The target is ORF133, with this sequence: MKKHEVKDKRRLVKKNGTKVTVINKNDKRITSPSRICCICGEQLSKINYSNGTVLAKEDHIHIQYGSLVYLDMCKNVSNCYKNLKERGELDE

The starting binder is a nanobody, numbered sequentially along its chain: EVQLVESGGGLVQAGGSLRLSCAASGFTSRIYTTTWYRQAPGKEREWVAAIYSNGSIYYADSVKGRFTISRDNSKNTVYLQMNSLKPEDTAVYYCNVNARTDDGLYVQYWGQGTQVTVSS

Predicted starting complex, target first:
Amino acid sequence: MKKHEVKDKRRLVKKNGTKVTVINKNDKRITSPSRICCICGEQLSKINYSNGTVLAKEDHIHIQYGSLVYLDMCKNVSNCYKNLKERGELDE
Amino acid sequence: EVQLVESGGGLVQAGGSLRLSCAASGFTSRIYTTTWYRQAPGKEREWVAAIYSNGSIYYADSVKGRFTISRDNSKNTVYLQMNSLKPEDTAVYYCNVNARTDDGLYVQYWGQGTQVTVSS
Repeated sequence: MKKHEVKDKRRLVKKNGTKVTVINKNDKRITSPSRICCICGEQLSKINYSNGTVLAKEDHIHIQYGSLVYLDMCKNVSNCYKNLKERGELDE
Repeated sequence: EVQLVESGGGLVQAGGSLRLSCAASGFTSRIYTTTWYRQAPGKEREWVAAIYSNGSIYYADSVKGRFTISRDNSKNTVYLQMNSLKPEDTAVYYCNVNARTDDGLYVQYWGQGTQVTVSS
């Protein structure tokens, strides 16, 4: 995937969402351990092993994408580039 | 077409056991995370157990030692074995899957849910 395609997909996902919520790193209000970036597959939530609580691993955007569909996405496109490069999925 | 079908719910006496299944069909690419959630009447949906693609498994404190999540990749199915059931476990149980679409996006899919009722 090329960098401009990453930017275009991120823009399309944000535009097609019905509600967008910004989540900052370490936010403990999230209760879902299953959040991953819809673009790059990065884990955006984690479980604290010592007490079993869930927190935001990275800054991200939580997007309602229909009545029963939700997507998550890295807040910064640079994090998507980093993760795609590590997987050999970024062309440039 | 992607679908998740939960099954195995029902009515059971306290102290009993049930095994829930989350069967995934229509996935053309890798599933990254499967999570069981539950929602009791008048309460918020809460996570119960999660299995990640790297094999990591996590449980909510309320179910540790009683529930076991497992995966059968040959059947594309994730199980939740629920032992020593309590009335407090009564809820609709939902399966949530993160998987990649043909378009290369990672999307969360929800099942319709299966009712578990534990009588005293």

All structures and effects on binding here are computed estimates, and none has been tested in the lab.

What does Y52N+G104T do? The binder's Tyr52, in CDR2, hydrogen-bonds to the backbone of target Pro33 and rests against Gln43. Gly104, in CDR3, grazes the target's Lys9, Cys38 and Ile39.

Result: The design underperforms in silico, with no reliable placement on the target. Asparagine may be too short to replace tyrosine, or threonine may restrict a bend that glycine allows.

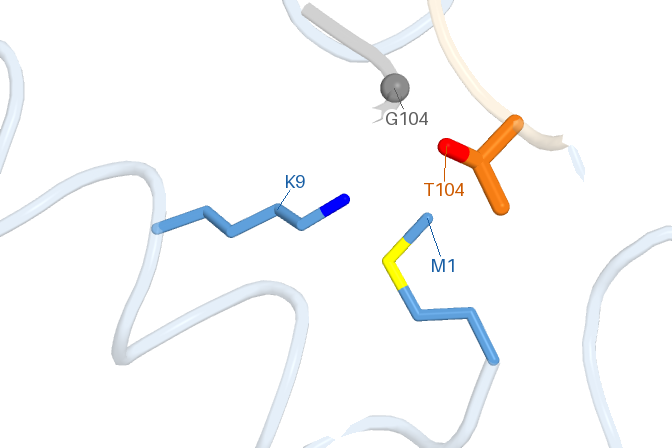
G104T near target Met1 and Lys9, with the old side chain gray, the new one orange and target residues blue. Here and below, any dashes link polar atoms that lie close in one sampled model; a bond that most other predictions lack is treated as absent in the text.

How does Y58A+Y106G fare? Tyr58 in CDR2 lies against target Ile47 and Tyr49. Tyr106 in CDR3 lines the target's cysteine-rich loop from Ile36 to Gly41, pairs backbones with Cys38 and hydrogen-bonds to Arg87.

Result: By the model, it is less likely to bind, and its position is uncertain. Removing both rings probably costs too much packing.

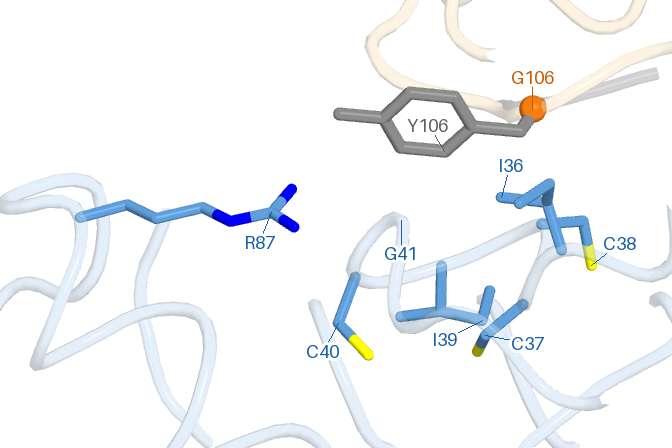
Y106G beside target Ile36 through Gly41 and Arg87.

What about Y106W+V107E? This enlarges the ring on that same target loop and puts a charge in place of binder Val107, which touches target Leu71.

Result: The pair is predicted to destabilize the complex, and no clear arrangement emerges. Tryptophan may not fit tyrosine's space, and glutamate is a poor partner for leucine.

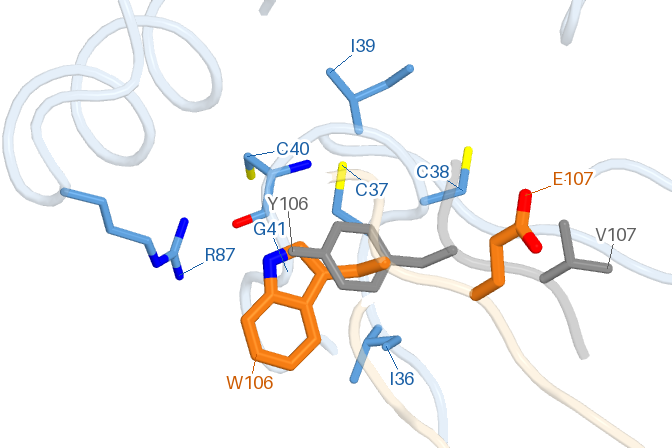
Y106W+V107E with target Ile36 through Gly41 and Arg87.

Where does G104L+Y106H lead? Both swaps are in CDR3, where Gly104 brushes target Lys9, Cys38 and Ile39 and Tyr106 covers the cysteine-rich loop.

Result: This design underperforms in silico and cannot be positioned with confidence. Histidine offers less greasy surface than tyrosine, while leucine could crowd the space beside glycine.

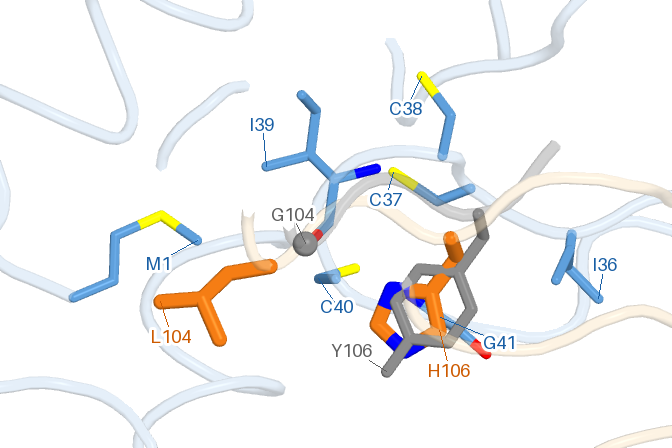
G104L+Y106H with target Met1 and Ile36 through Gly41.

What happens with N96Y+L105A? In CDR3, Asn96 hydrogen-bonds to target Ser34, and Leu105 only just reaches target Val13, Cys38 and Ile39.

Result: The model rates binding as less likely and settles on no dependable pose. A bulky ring may disrupt the polar contact with Ser34, and alanine would fall short of the hydrophobic patch.

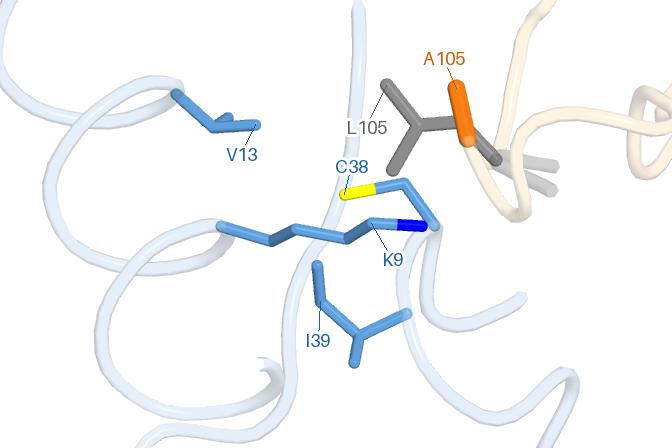
L105A laid onto the parent's pose, near target Lys9, Val13, Cys38 and Ile39.

What does Y32N+L105W do? The binder's Tyr32, in CDR1, skims target Ile36, while Leu105 makes its light contact with Val13, Cys38 and Ile39.

Result: The design outperforms the start by a wide margin in silico and becomes the parent sequence. Trp105 nestles against target Lys9, Leu12, Val13, Cys38 and Ile39, whereas Asn32 merely brushes Ile36 and Gly41. The broad indole, bridging the target's helix and loop, is the likelier contributor, though the swaps are not tested apart.

Nearby contacts shift too. The backbone of binder Gly104 gains a hydrogen bond to target Lys9, and Tyr106 trades Arg87 for Glu89 as its partner. Binder Asn96 lets go of Ser34, and Val107 leaves Leu71.

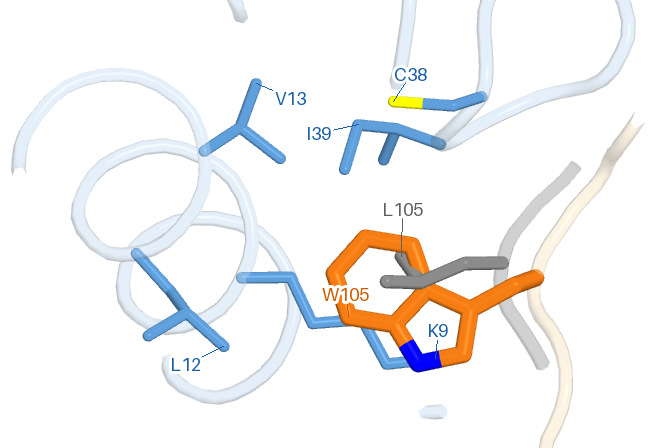
L105W among target Lys9, Leu12, Val13, Cys38 and Ile39.

How does Y52I+N98Y fare? Binder Tyr52 contacts target Gln43 and the Pro33 backbone. Asn98, in CDR3, hydrogen-bonds to the backbone of target Ser34 and leans on Ile36.

Result: It is far less likely to bind, by the model, which cannot place it reliably. Isoleucine has no hydroxyl to offer, and tyrosine is probably too long to reproduce asparagine's bond.

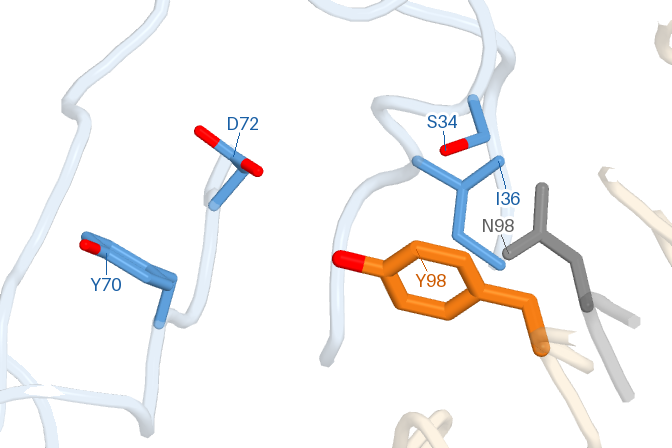
N98Y near target Ser34, Ile36, Tyr70 and Asp72.

And N98Y+G104P? The swap at Asn98, beside target Ser34 and Ile36, now accompanies one at Gly104, whose backbone bonds to target Lys9.

Result: The predicted destabilization is large, and the pose is unresolved. N98Y is common to this setback and the previous one, but proline is also suspect because it stiffens the backbone and lacks an amide hydrogen.

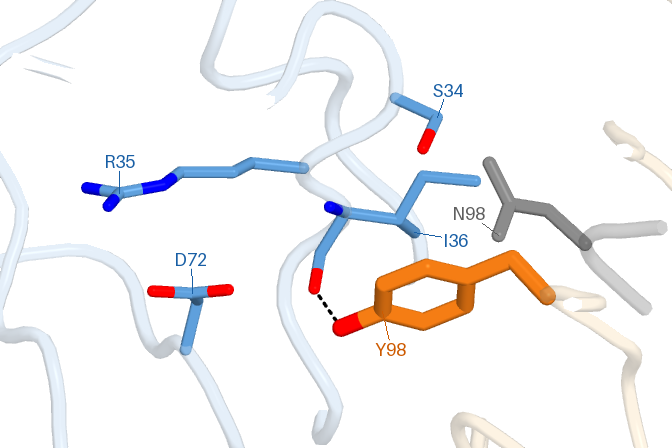
N98Y with target Ser34, Arg35, Ile36 and Asp72.

What comes of D103G+W105L? In CDR3, Asp103 makes a backbone hydrogen bond to target Lys9, and Trp105 spans the patch between the helix and Cys38 and Ile39.

Result: The design underperforms its parent in silico. Gly103 keeps the backbone bond, which needs no side chain. Leu105, however, packs only against Val13, and binder Gly104 loses its bond to Lys9. Reduced coverage of the patch is a plausible cause, although glycine might also loosen CDR3.

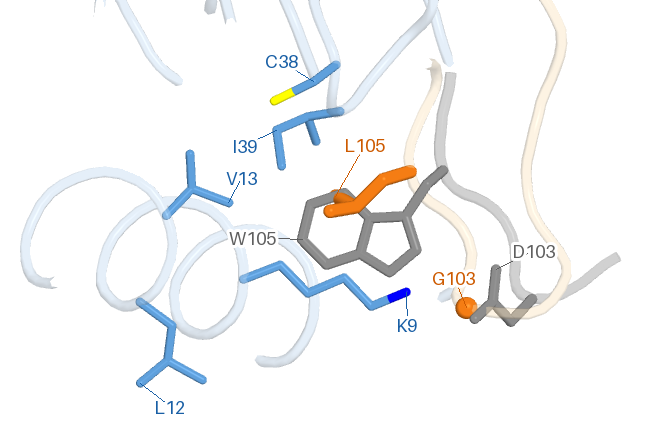
D103G+W105L near target Lys9, Leu12, Val13, Cys38 and Ile39.

What does W105Y+Y106H do? It puts smaller rings in place of Trp105, on the target's Val13 patch, and Tyr106, which follows the cysteine-rich loop and bonds to Glu89.

Result: Predicted binding becomes much less likely, with no trustworthy pose. Aromatic character alone seems insufficient for this pair of positions, where size and shape probably matter too.

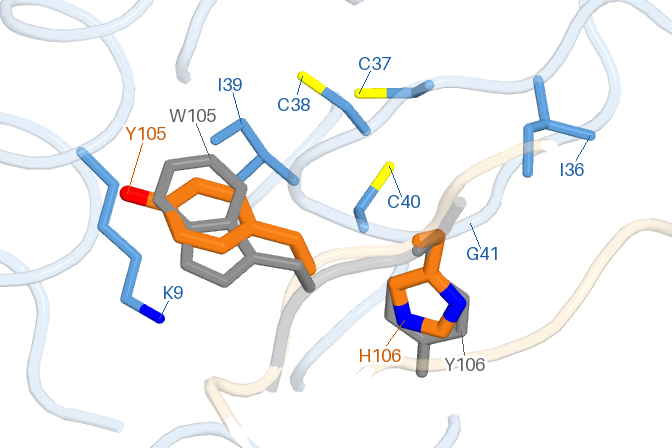
W105Y+Y106H with target Lys9 and Ile36 through Gly41.

How about Y58L+W105I? Aliphatic side chains replace binder Tyr58, against target Ile47 and Tyr49, and Trp105, against the helix and loop.

Result: In silico it underperforms badly, and the model is unsure where it sits. Both replacements are hydrophobic, but they may lack the broad, flat faces these patches suit.

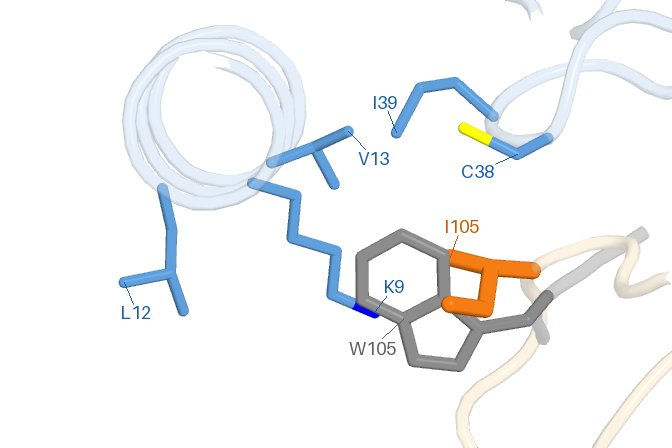
W105I beside target Lys9, Leu12, Val13, Cys38 and Ile39.

What happens with N32L+Q108E? Binder Asn32 grazes target Ile36 and Gly41. Gln108, in CDR3, now rests on target Ser34 and hydrogen-bonds to its backbone.

Result: The pair is predicted to stabilize the complex, and both swaps enter the parent sequence. Glu108 hydrogen-bonds to target Ser34 and Tyr70, while Leu32 stays peripheral, skimming Ile36, Gly41 and Arg87. A carboxylate accepts bonds well from hydroxyl groups, which may explain the gain, but leucine's share is unknown.

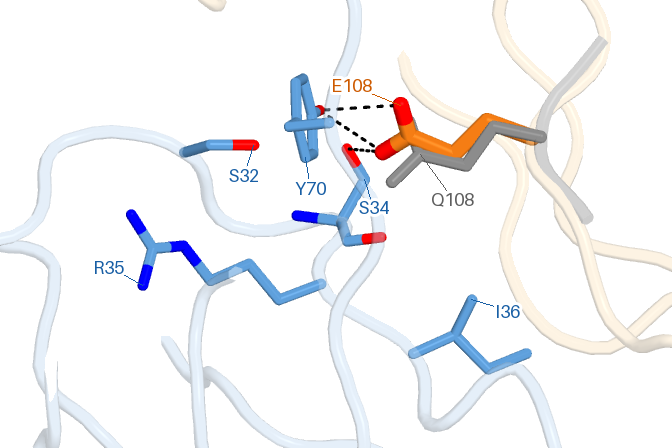
Q108E near target Ser32, Ser34, Arg35, Ile36 and Tyr70.

Where does R100H+Y106V lead? Arg100 in CDR3 packs against target Glu89 and forms a salt bridge with it. Tyr106 bonds to the same glutamate while lining the cysteine-rich loop.

Result: The model finds binding far less likely and offers no firm placement. Histidine is short and mostly neutral, and valine has neither ring nor hydroxyl, so both links to Glu89 are probably lost.

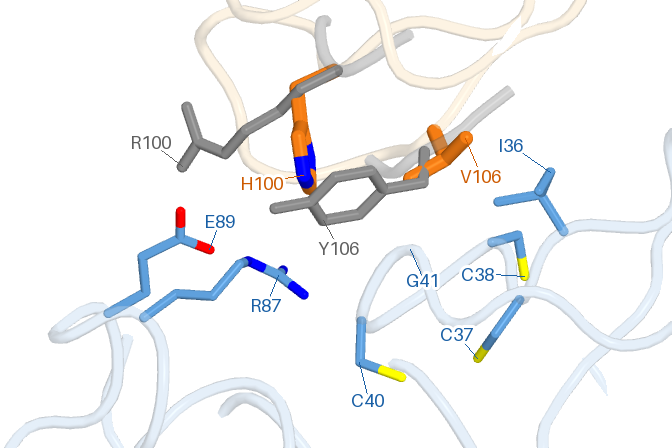
R100H+Y106V with target Ile36, Cys38, Cys40, Arg87 and Glu89.

What about W105L+V107A? Binder Trp105 covers the target's Val13 patch, whereas Val107 no longer has a consistent target contact.

Result: A large destabilization is predicted, and the pose is uncertain. Losing the indole is a likely factor, but contacts do not explain why this drop exceeds that of D103G+W105L. Val107 may help shape CDR3.

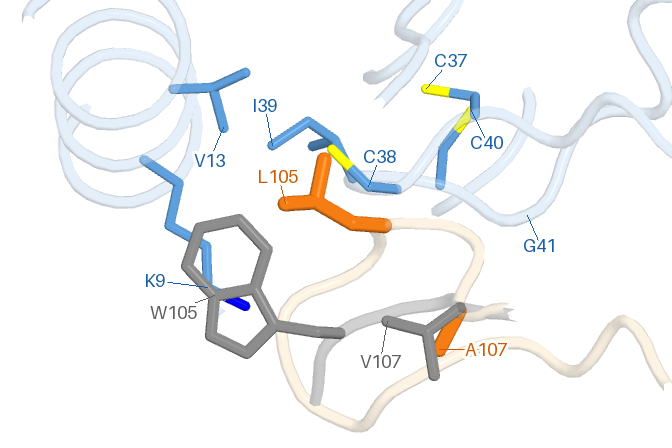
W105L+V107A laid onto the parent's pose, near target Lys9, Val13 and Cys37 through Gly41.

How does T35S+Y58I fare? The binder's Thr35, in CDR1, lightly touches target Pro33 and Ser34, and Tyr58 lies on Ile47 and Tyr49.

Result: This design strongly underperforms in silico, without a dependable pose. Serine gives up a methyl group and isoleucine gives up a ring, so packing may thin at both sites.

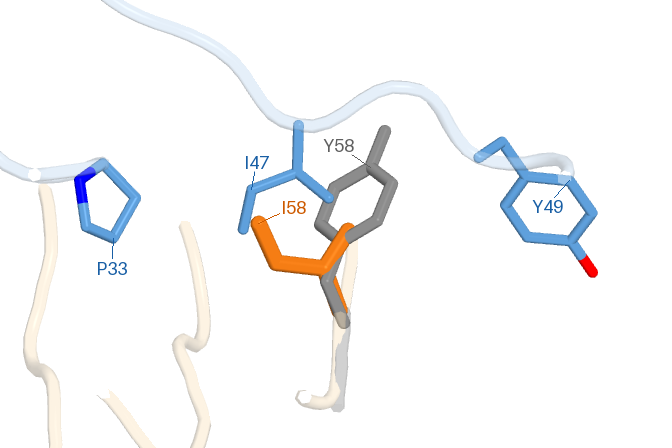
Y58I laid onto the parent's pose, with target Pro33, Ile47 and Tyr49.

What does Y58F+R100N do? It removes the hydroxyl from binder Tyr58, beside target Ile47 and Tyr49, and replaces the arginine that pairs with target Glu89.

Result: By the model, it is less likely to bind. Phe58 keeps the same neighbors, but Asn100 has no lasting contact with the target. The missing salt bridge is the more probable cause.

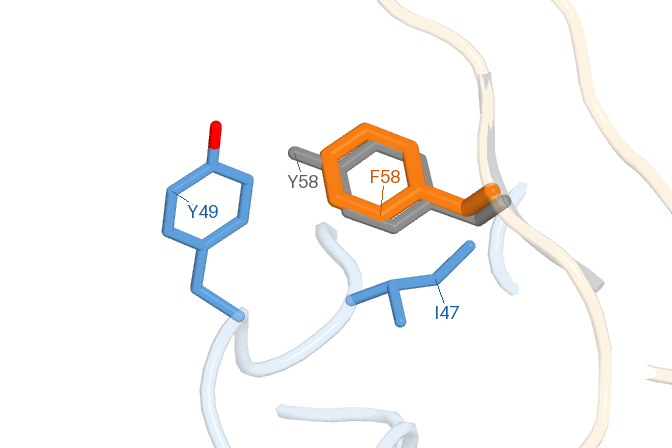
Y58F against target Ile47 and Tyr49.

And T35V+Y58F? The same swap beside target Ile47 and Tyr49 now comes with one at binder Thr35, which grazes Pro33 and Ser34.

Result: It outperforms in silico and becomes the parent sequence. Val35 sits snugly on Pro33 and Ser34, and Phe58 preserves the ring's contacts. Elsewhere, binder Glu108 gains packing on Ser34, while Trp105 loses touch with Leu12. Valine resembles threonine with a methyl in place of the hydroxyl, which plausibly suits proline's nonpolar ring, though neither swap is tested alone.

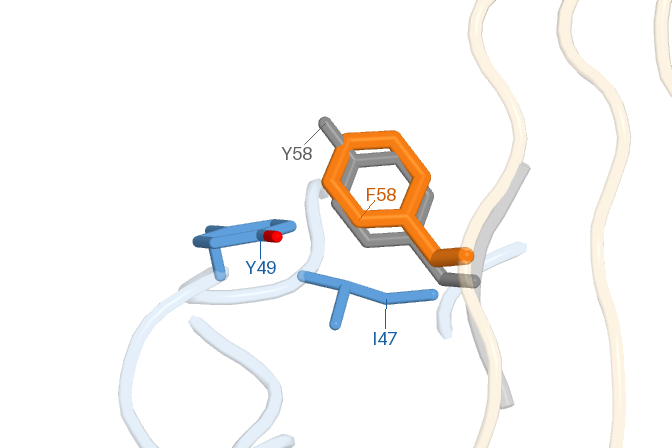
Y58F beside target Ile47 and Tyr49.

What comes of R100K+Y106D? Binder Arg100 and Tyr106 both engage target Glu89, and the tyrosine also runs along the cysteine-rich loop.

Result: The complex is predicted to be far less stable, with no convincing arrangement. Lysine retains the positive charge, but aspartate removes the ring and may repel Glu89, making it the stronger suspect.

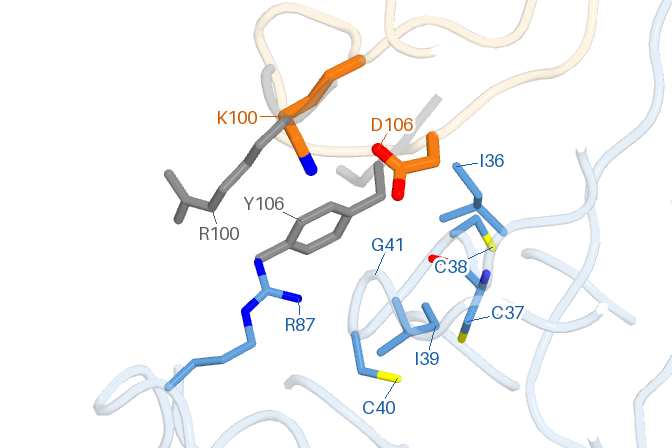
R100K+Y106D near target Ile36 through Gly41 and Arg87.

How does F58Y+W105L fare? Both positions return to their starting residues. Binder Phe58 contacts target Ile47 and Tyr49, and Trp105 contacts Lys9, Val13, Cys38 and Ile39.

Result: The design underperforms in silico. Tyr58 retains only Tyr49, Leu105 reaches just Lys9 and Cys38, and binder Gly104 again loses its bond to Lys9. Thinner packing at both sites probably accounts for the decline.

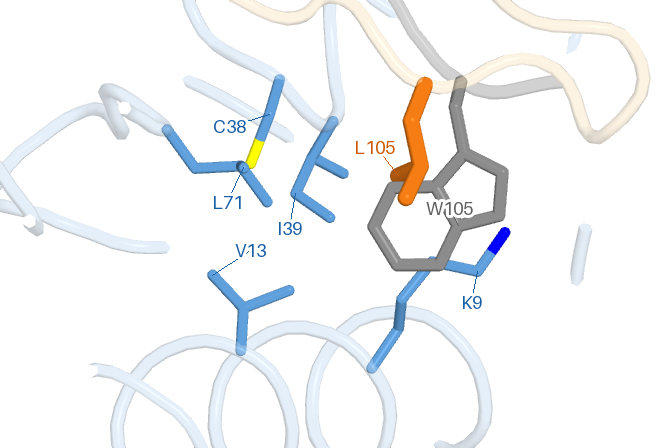
W105L with target Lys9, Val13, Cys38, Ile39 and Leu71.

The best design overall carries Y32L+T35V+Y58F+L105W+Q108E. It far outperforms the start in silico, and its interface is modeled with confidence.

Its sequence is: EVQLVESGGGLVQAGGSLRLSCAASGFTSRILTTVWYRQAPGKEREWVAAIYSNGSIFYADSVKGRFTISRDNSKNTVYLQMNSLKPEDTAVYYCNVNARTDDGWYVEYWGQGTQVTVSS

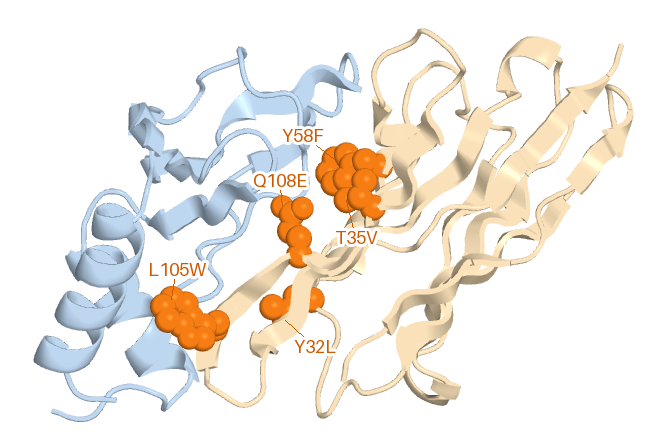
The whole final complex, with the target pale blue, the binder pale orange and side chains that differ from the start as orange spheres.

So what does ORF133 want from a binder? The predictions favor two large rings side by side in CDR3: Trp105 between the target's helix and cysteine-rich loop, and Tyr106 along that loop, bonding to Glu89 and the Cys38 backbone. Flexible Gly104 lets the backbone meet target Lys9, and Arg100 supplies a long, positive partner for Glu89.

Around target Pro33, they favor nonpolar packing from binder Val35 and framework Trp47, with hydrogen bonds to the Ser32 to Ser34 stretch from binder Tyr37, Tyr52, Asn96 and Asn98. Binder Glu108 accepts a bond from target Tyr70, and an aromatic ring at position 58, phenylalanine in the best design, covers target Ile47 and Tyr49.

The predictions argue against shrinking Trp105, replacing Tyr106 or Arg100, removing the ring at 52 or 58, and adding bulk at 96, 98 or 104. Because every swap comes with a partner, these preferences are inferences, best supported at positions where several designs agree.